# Mutating a minibinder against Cystatin B2

The target was Cystatin B2 from Calyptratae.

Target sequence: MTEEIQQRRPIRPGGRTPITDLTDVEVTLNKSLLKLAAGEGPTFKIANIHSATKQIVCGSRTEINADLTNGVGETKEYRVIIWSQPWLPDGIQVTFQCEGEPEIVRKHSP

Starting binder sequence: SAREAYFAQFDVKSPEFRDEARDVLRQFEDHIRRMPPGEARDRAEEFYRALRRWINRQLAKLEAQQ

In silico complex, binder last:
């Protein structure tokens, strides 16, 4: 399925599209991080956002490559996947992936 | 509203809009078909019907401009 996706090529229907305004991505991710920190965790802060893509699916899916700082001050690169189903009360699913660590999956309200 | 925010993600002026919209509707239908009966499925169906109506309206506007 996945070819390397760049802005210059047409995106397939339902395909991933690069997000150019990373400020909006930072706002979205930080909203999720604050909700998770207020709940079961994890507690992360954004150190940097490298890139992100979005995809319109059954809901929406945002994939973010970012450096996140944990509660003990360690900063690591994560792939964060936010899958939003706004019609559900716990409709935001956030997945944290870091090489060499178990995947973390959490849910919160929209 | 959450519906309006979701609908706004579509670029209705894009030449890919027609194909993207149809693919998303198909993905919704497939997802709902796999859901067990219950409140979550009912909410997904309601959202799907609203999305389908909105998409059909946009497609009709595009055809009328031809």
């Amino acid at each position: 399925m996945t070819e390397e996706i760049q802005q210059r090529r047409p995106i397939r229907p339902g395909g991933r599209t690069p997000i150019t305004d990373l400020t909006d991505v930072e706002v979205t991710l930080n909203k999720s991080l604050l909700k998770l920190a207020a709940g079961e965790g994890p507690t992360f802060k954004i150190a940097n956002i490298h890139s992100a893509t979005k995809q319109i699916v059954c809901g929406s899916r945002t994939e973010i490559n970012a450096d996140l700082t944990n509660g003990v001050g360690e900063t690591k690169e994560y792939r964060v996947i936010i899958w939003s189903q706004p019609w559900l009360p716990d409709g935001i699913q956030v997945t944290f992936q870091c090489e060499g660590e178990p995947e973390i999956v959490r849910k919160h309200s929209p | 509203s959450a519906r309006e925010a979701y609908f706004a993600q579509f670029d209705v002026k894009s030449p890919e809009f027609r194909d993207e919209a149809r693919d998303v509707l198909r993905q919704f239908e497939d997802h709902i078909r796999r859901m067990p009966p219950g409140e979550a499925r009912d909410r997904a169906e309601e959202f799907y019907r609203a999305l389908r109506r909105w998409i059909n309206r946009q497609l009709a506007k595009l055809e009328a401009q031809q």

All structures and effects were computed by comparing predicted interfaces, and none was measured.

## Trial 1

The binder received methionine in place of Phe28, a second-helix residue that lay against the target's Cys58 and Trp87. With this mutation, it was predicted to hold the target less firmly, and the starting design remained the running best. The variant could not be placed reliably on the target. Methionine is hydrophobic but flexible, and may have been a poor substitute for a flat ring beside tryptophan.

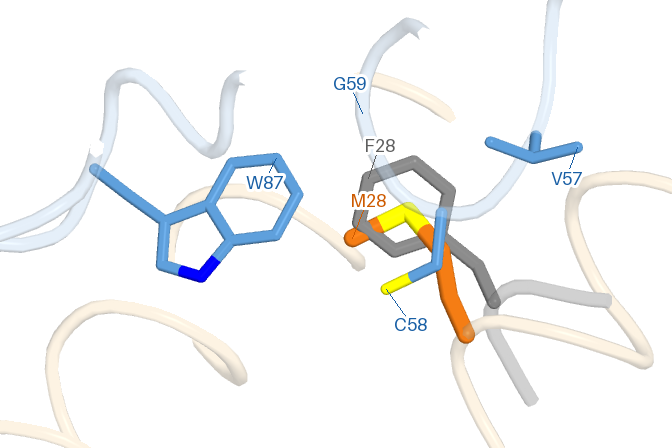
Methionine (orange) in place of binder Phe28 (gray), with target Val57, Cys58, Gly59 and Trp87 (blue). These views use one predicted model apiece and draw its polar contacts as dashes; a bond that most other predictions lack is treated as absent in the text.

## Trial 2

The third helix received glutamate in place of Ala40, which grazed target Leu88, and isoleucine in place of Leu62, which had no lasting target contact. Predicted binding improved, and both mutations entered the running best.

Glu40 rested against Leu88 while Ile62 stayed clear, although binder Ala2 lost its contact with target Pro86 and binder Glu20 loosened from target Pro13. Glutamate's longer carbon stem may have helped cover the leucine, but neither mutation was tested alone.

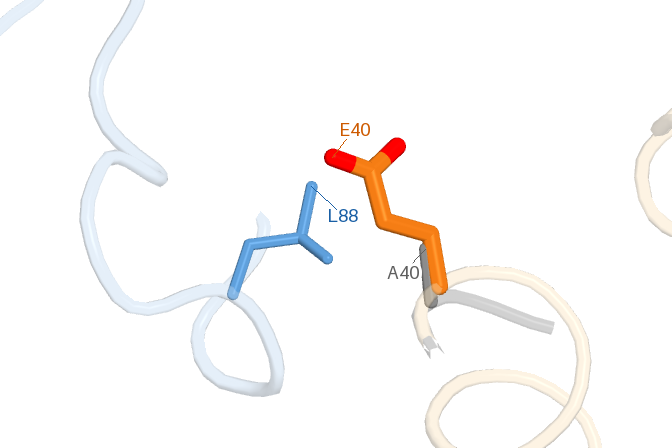
Glutamate in place of binder Ala40, with target Leu88.

## Trial 3

Asparagine went in place of Gln9, which touched target Ile56 from the first helix, and glycine in place of Asp19, which touched target Pro13 from the second. If these mutations were made, binding would probably be compromised, so neither was kept.

Asn9 stayed on Ile56 and added a hydrogen bond to target Lys54, but Gly19 lost the proline. That loss, or glycine's tendency to destabilize helices, may have outweighed the new bond.

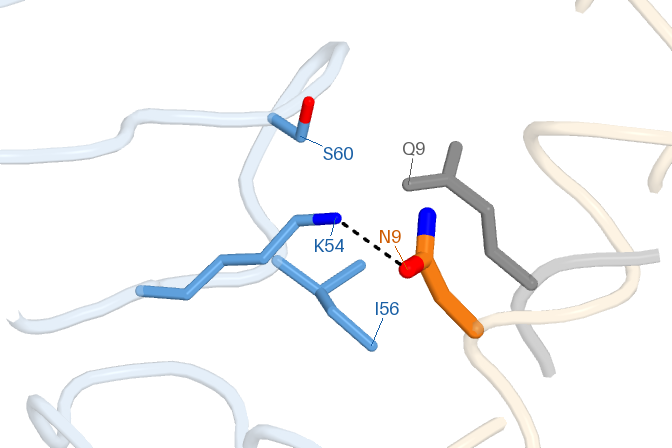
Asparagine in place of binder Gln9, with target Lys54, Ile56 and Ser60.

## Trial 4

This trial put glutamine in place of Glu20, which brushed the target's Pro13, Gly14 and Ile56, and arginine in place of the binder's Asn56, which sat away from the interface. With the pair, the modelled binder held the target more firmly and became the running best.

Gln20 only skimmed Ile56, and Arg56 made no consistent contact, so the contacts did not explain the gain. Removing a charge beside nonpolar residues might have helped, as might a change within the binder's third helix.

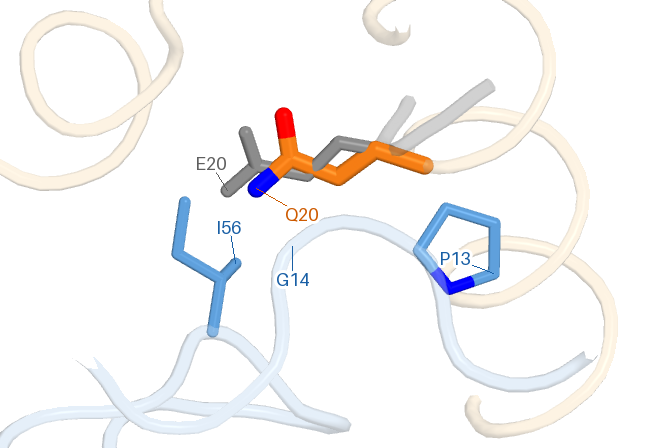
Glutamine in place of binder Glu20, with target Pro13, Gly14 and Ile56.

## Trial 5

The second helix took glutamine in place of Arg22, which had no regular target partner, and isoleucine in place of Phe28, the ring against target Cys58 and Trp87. Predicted binding suffered badly, and both were discarded.

No dependable pose emerged. Isoleucine branches close to the backbone and probably could not reproduce the ring's reach or flat face. That agreed with trial 1, though Gln22 may have contributed.

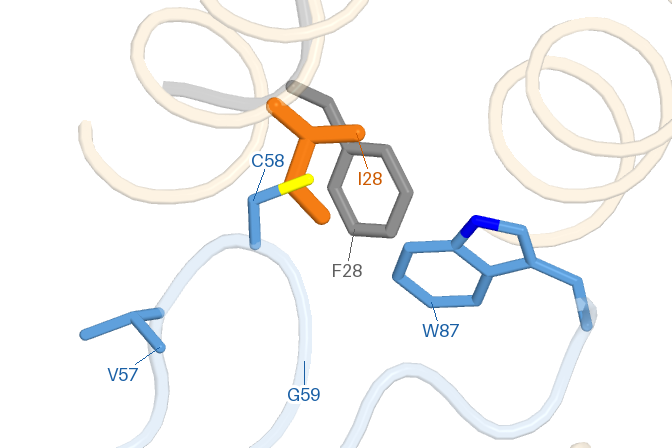
Isoleucine in place of binder Phe28, with target Val57, Cys58, Gly59 and Trp87, the variant laid onto the earlier design's pose.

## Trial 6

Histidine was tried in place of Tyr6, with glutamate in place of Asp23. From the first helix, Tyr6 lay against target Ile56 and Gly59 and hydrogen-bonded to the backbone of Val57 and Gly59; Asp23 touched target Pro13. Were these mutations made, binding would probably be severely compromised, and the running best stood.

The variant's position on the target was uncertain. Histidine is shorter and lacks tyrosine's hydroxyl, so it plausibly could not reach the same backbone groups, but its effect was not separated from that of Glu23.

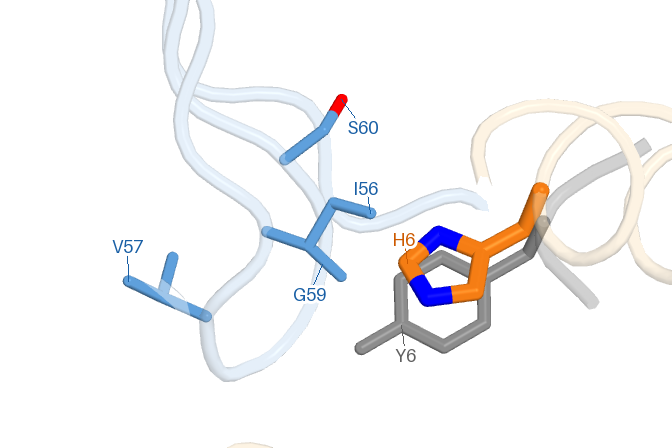
Histidine in place of binder Tyr6, with target Ile56, Val57, Gly59 and Ser60.

## Trial 7

Methionine went in place of Asp23, beside target Pro13, and phenylalanine in place of His31, a second-helix residue that touched target Cys58 and Trp83 and hydrogen-bonded to Gln85. With these mutations, the binder was expected to hold the target less firmly, and they were dropped.

Met23 kept the proline contact. Phe31 touched Cys58 and Gln85, but lost Trp83 and the hydrogen bond. Elsewhere, binder Ala2 gained target Pro86 as binder Phe47 left it, and binder Glu40 reached target Pro89. The site may have preferred histidine's smaller, polar ring, although Met23 could also have been responsible.

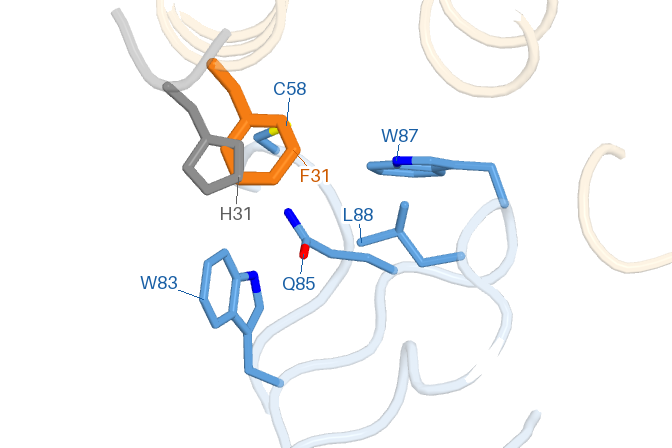
Phenylalanine in place of binder His31, with target Cys58, Trp83, Gln85, Trp87 and Leu88.

## Trial 8

The binder received lysine in place of Glu16, which had no stable target contact, and glycine in place of Arg43, which leaned on target Trp87 from the third helix. Computed binding suffered heavily, so neither was carried forward.

Neither new residue engaged the target. Binder Gln27 shifted from target Val57 to Pro13, binder His31 lost target Trp83, and binder Ala2 gained target Pro86. Glycine may have both uncovered the Trp87 loop and loosened the helix, though the charge reversal at position 16 could also have mattered.

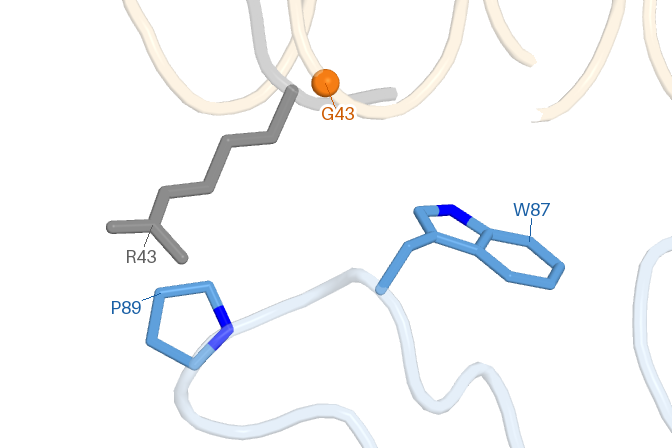
Glycine in place of binder Arg43, with target Trp87 and Pro89.

## Trial 9

The only mutation was glutamine in place of Ala44, a third-helix residue touching target Trp87. If it were made, binding would probably be improved, and it joined the running best.

Gln44 hydrogen-bonded to target Gln85 and Trp87 and lay against Leu88. Its amide apparently reached polar partners that alanine's methyl group could not use. The surroundings also adjusted: binder Tyr6 gained target Trp87 but lost its bond to the Gly59 backbone, binder Arg43 left Trp87, and binder Ala2 took over from Phe47 against target Pro86. Because the mutation stood alone, the net gain could be credited to it.

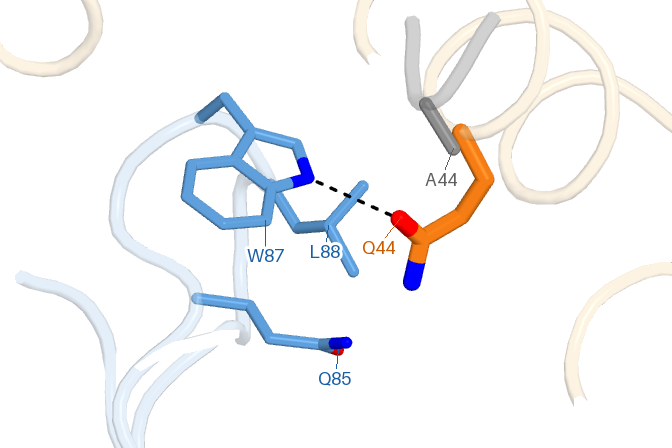
Glutamine in place of binder Ala44, with target Gln85, Trp87 and Leu88.

## Trial 10

Glutamine went in place of Glu16, still clear of the target, and histidine in place of Phe28, still against target Cys58 and Trp87. With this pair, the binder was predicted to hold the target less firmly, and the running best was unchanged.

His28 kept both partners and Gln16 grazed target Pro13, while binder Glu40 lost target Leu88. Unlike methionine and isoleucine, histidine left a credible pose, suggesting that a flat ring mattered. Its smaller, more polar surface may still have fallen short, although Gln16 complicated the comparison.

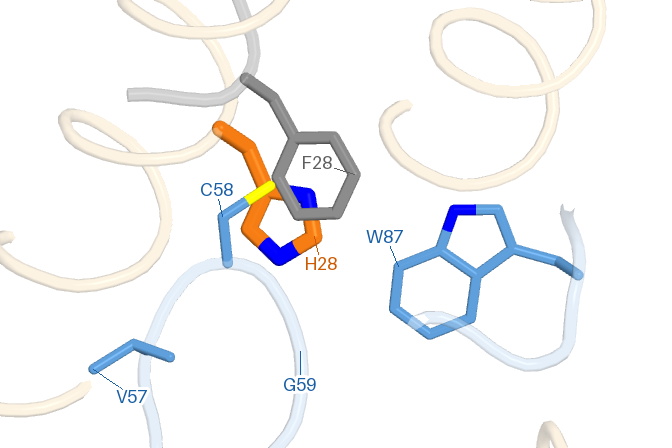
Histidine in place of binder Phe28, with target Val57, Cys58, Gly59 and Trp87.

## Trial 11

The second helix took aspartate in place of Glu16, which lacked a target partner, and histidine in place of Gln27, which rested on target Val57. Modelled binding suffered greatly, and both were rejected.

Asp16 remained out of contact, and His27 only brushed the target's Arg12, Val57 and Cys58. A rigid ring may have fitted against the valine less well than flexible glutamine, but the contacts alone did not explain so large a drop.

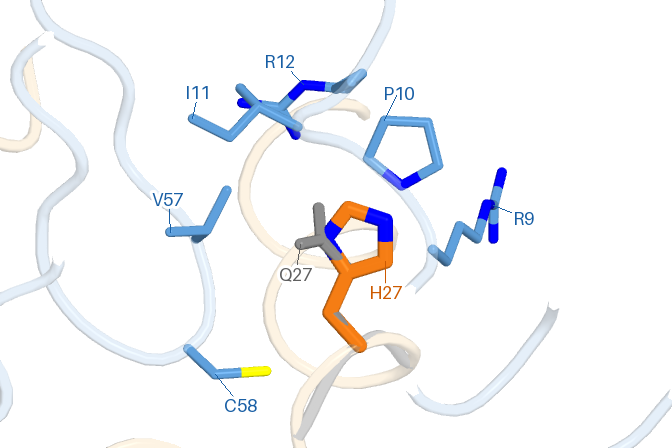
Histidine in place of binder Gln27, with target Arg12, Val57, Cys58 and nearby residues, the old binder laid onto the new pose.

## Trial 12

The third helix received aspartate in place of Glu40, which touched target Leu88, and leucine in place of Phe47, which touched target Trp87. If both were made, binding would probably be about the same, so the running best was retained.

The shorter Asp40 only skimmed target Leu88 and Pro89, Leu47 kept Trp87, and binder Tyr6 regained its bond to the target's Gly59 backbone. Position 47 seemed to accept a hydrophobic side chain without a ring, though opposing effects could have cancelled.

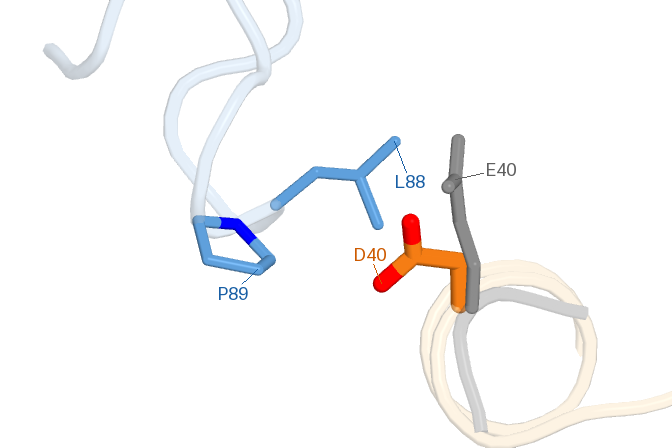
Aspartate in place of binder Glu40, with target Leu88 and Pro89.

## Trial 13

Glycine went in place of Phe28, removing the side chain that met target Cys58 and Trp87. With this single mutation, the binder was predicted to hold the target far less firmly, and phenylalanine stayed.

The complex had no trustworthy arrangement. Glycine probably left a hollow in the interface and made the second helix more flexible.

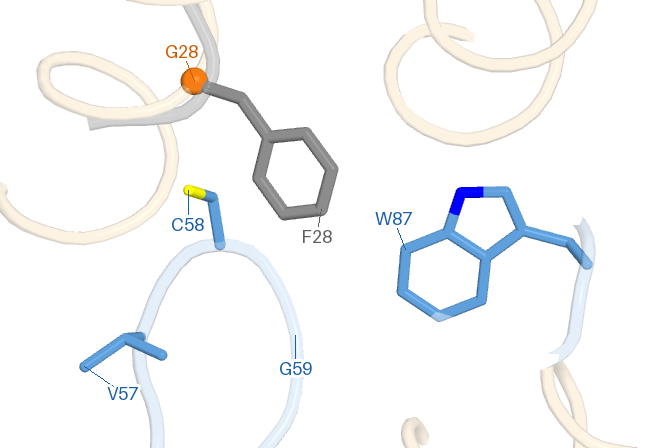
Glycine in place of binder Phe28, with target Val57, Cys58, Gly59 and Trp87, the variant laid onto the earlier design's pose.

## Trial 14

Leucine was put in place of both Phe10, a loop residue against target Ile56, and Phe28, against target Cys58 and Trp87. Predicted binding suffered sharply, and neither mutation was kept.

The binder could not be positioned with any certainty. Leucine preserved hydrophobicity, which suggested that ring size and shape also counted. This fitted the other results at position 28, but left Phe10's own importance unresolved.

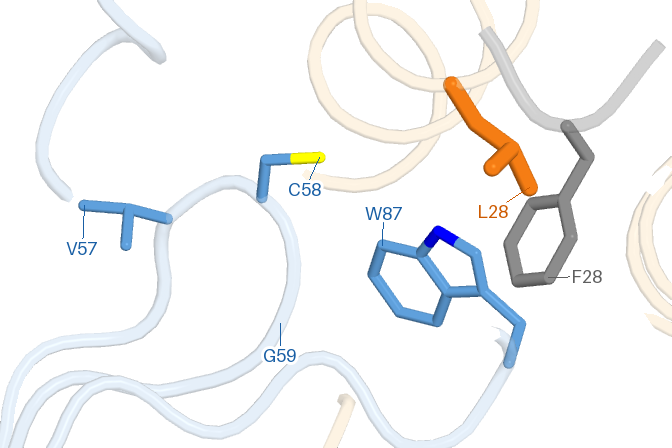
Leucine in place of binder Phe28, with target Val57, Cys58, Gly59 and Trp87.

## Trial 15

Glycine went in place of Glu16, outside the interface, and arginine in place of Gln44, which hydrogen-bonded to target Gln85 and Trp87 and touched Leu88. Were these mutations made, binding would probably be badly compromised, so the running best stood.

No reliable pose was found. Arginine is longer and charged, and its side chain cannot accept hydrogen bonds, so it may not have fitted where glutamine did. Gly16 could also have weakened the second helix.

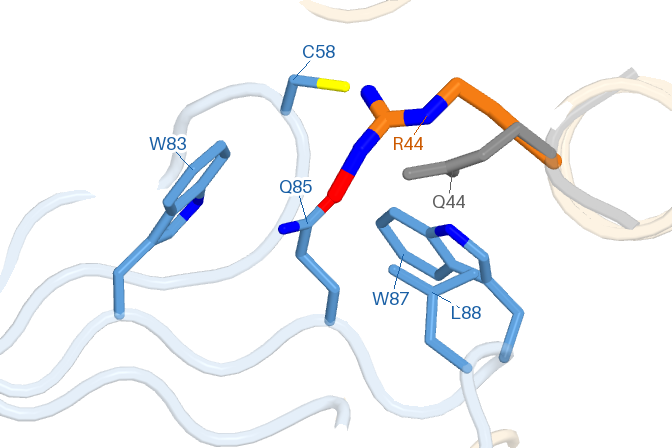
Arginine in place of binder Gln44, with target Cys58, Trp83, Gln85, Trp87 and Leu88.

## Trial 16

The second helix received phenylalanine in place of Val24, which met target Ile56, and asparagine in place of His31, which met target Cys58 and Trp83. With both, the binder was expected to hold the target much less firmly, and they were set aside.

The model gave no convincing placement. Phenylalanine may have crowded a space suited to valine, asparagine may have covered too little of histidine's site, or both.

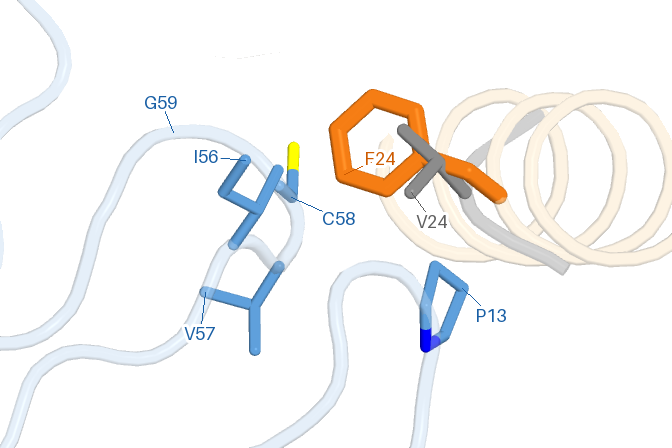
Phenylalanine in place of binder Val24, with target Pro13, Ile56, Val57, Cys58 and Gly59.

## The overall best design

The best design came from trial 9 and carried Gln20, Glu40, Gln44, Arg56 and Ile62. Its interface was modelled with confidence, and its predicted binding was far better than that of the start.

Final binder sequence: SAREAYFAQFDVKSPEFRDQARDVLRQFEDHIRRMPPGEERDRQEEFYRALRRWIRRQLAKIEAQQ

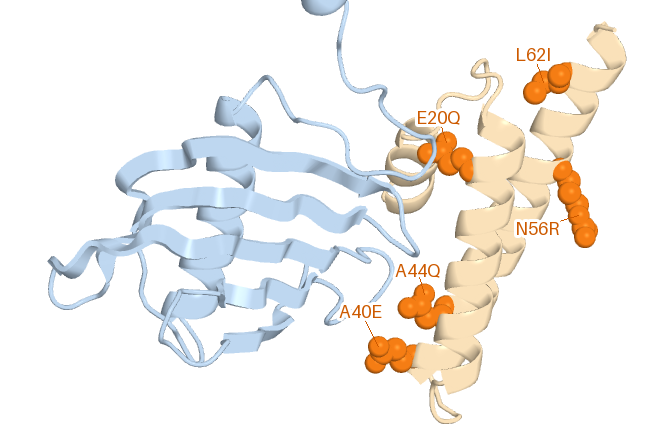
The final complex, with the target pale blue, the binder pale orange and side chains that differ from the start as orange spheres.

## What the target wanted

The predictions favored close coverage of two target segments, Ile56 to Gly59 and Trp83 to Pro89. Binder Phe28 bridged them at Cys58 and Trp87, and every variant lacking its large, nonpolar ring fared worse. The clearest gain was binder Gln44, a neutral amide that hydrogen-bonded to target Gln85 and Trp87.

Evidence from paired mutations was less certain. On the binder, it favored tyrosine at 6 to reach the target's Val57 backbone, phenylalanine at 10 and compact valine at 24 against target Ile56, glutamine at 27 against Val57, and histidine at 31 against Cys58 and Trp83. Binder Glu40 and Arg43 lent long side chains to the target's Leu88 and Pro89 region, while position 47 appeared to accept phenylalanine or leucine against Trp87.

The predictions argued against replacing binder Phe28, putting glycine in the helices, or introducing arginine at 44 or bulk at 24, although only the first was tested in isolation. They favored keeping the aromatic contacts intact and adding hydrogen bonds beside them.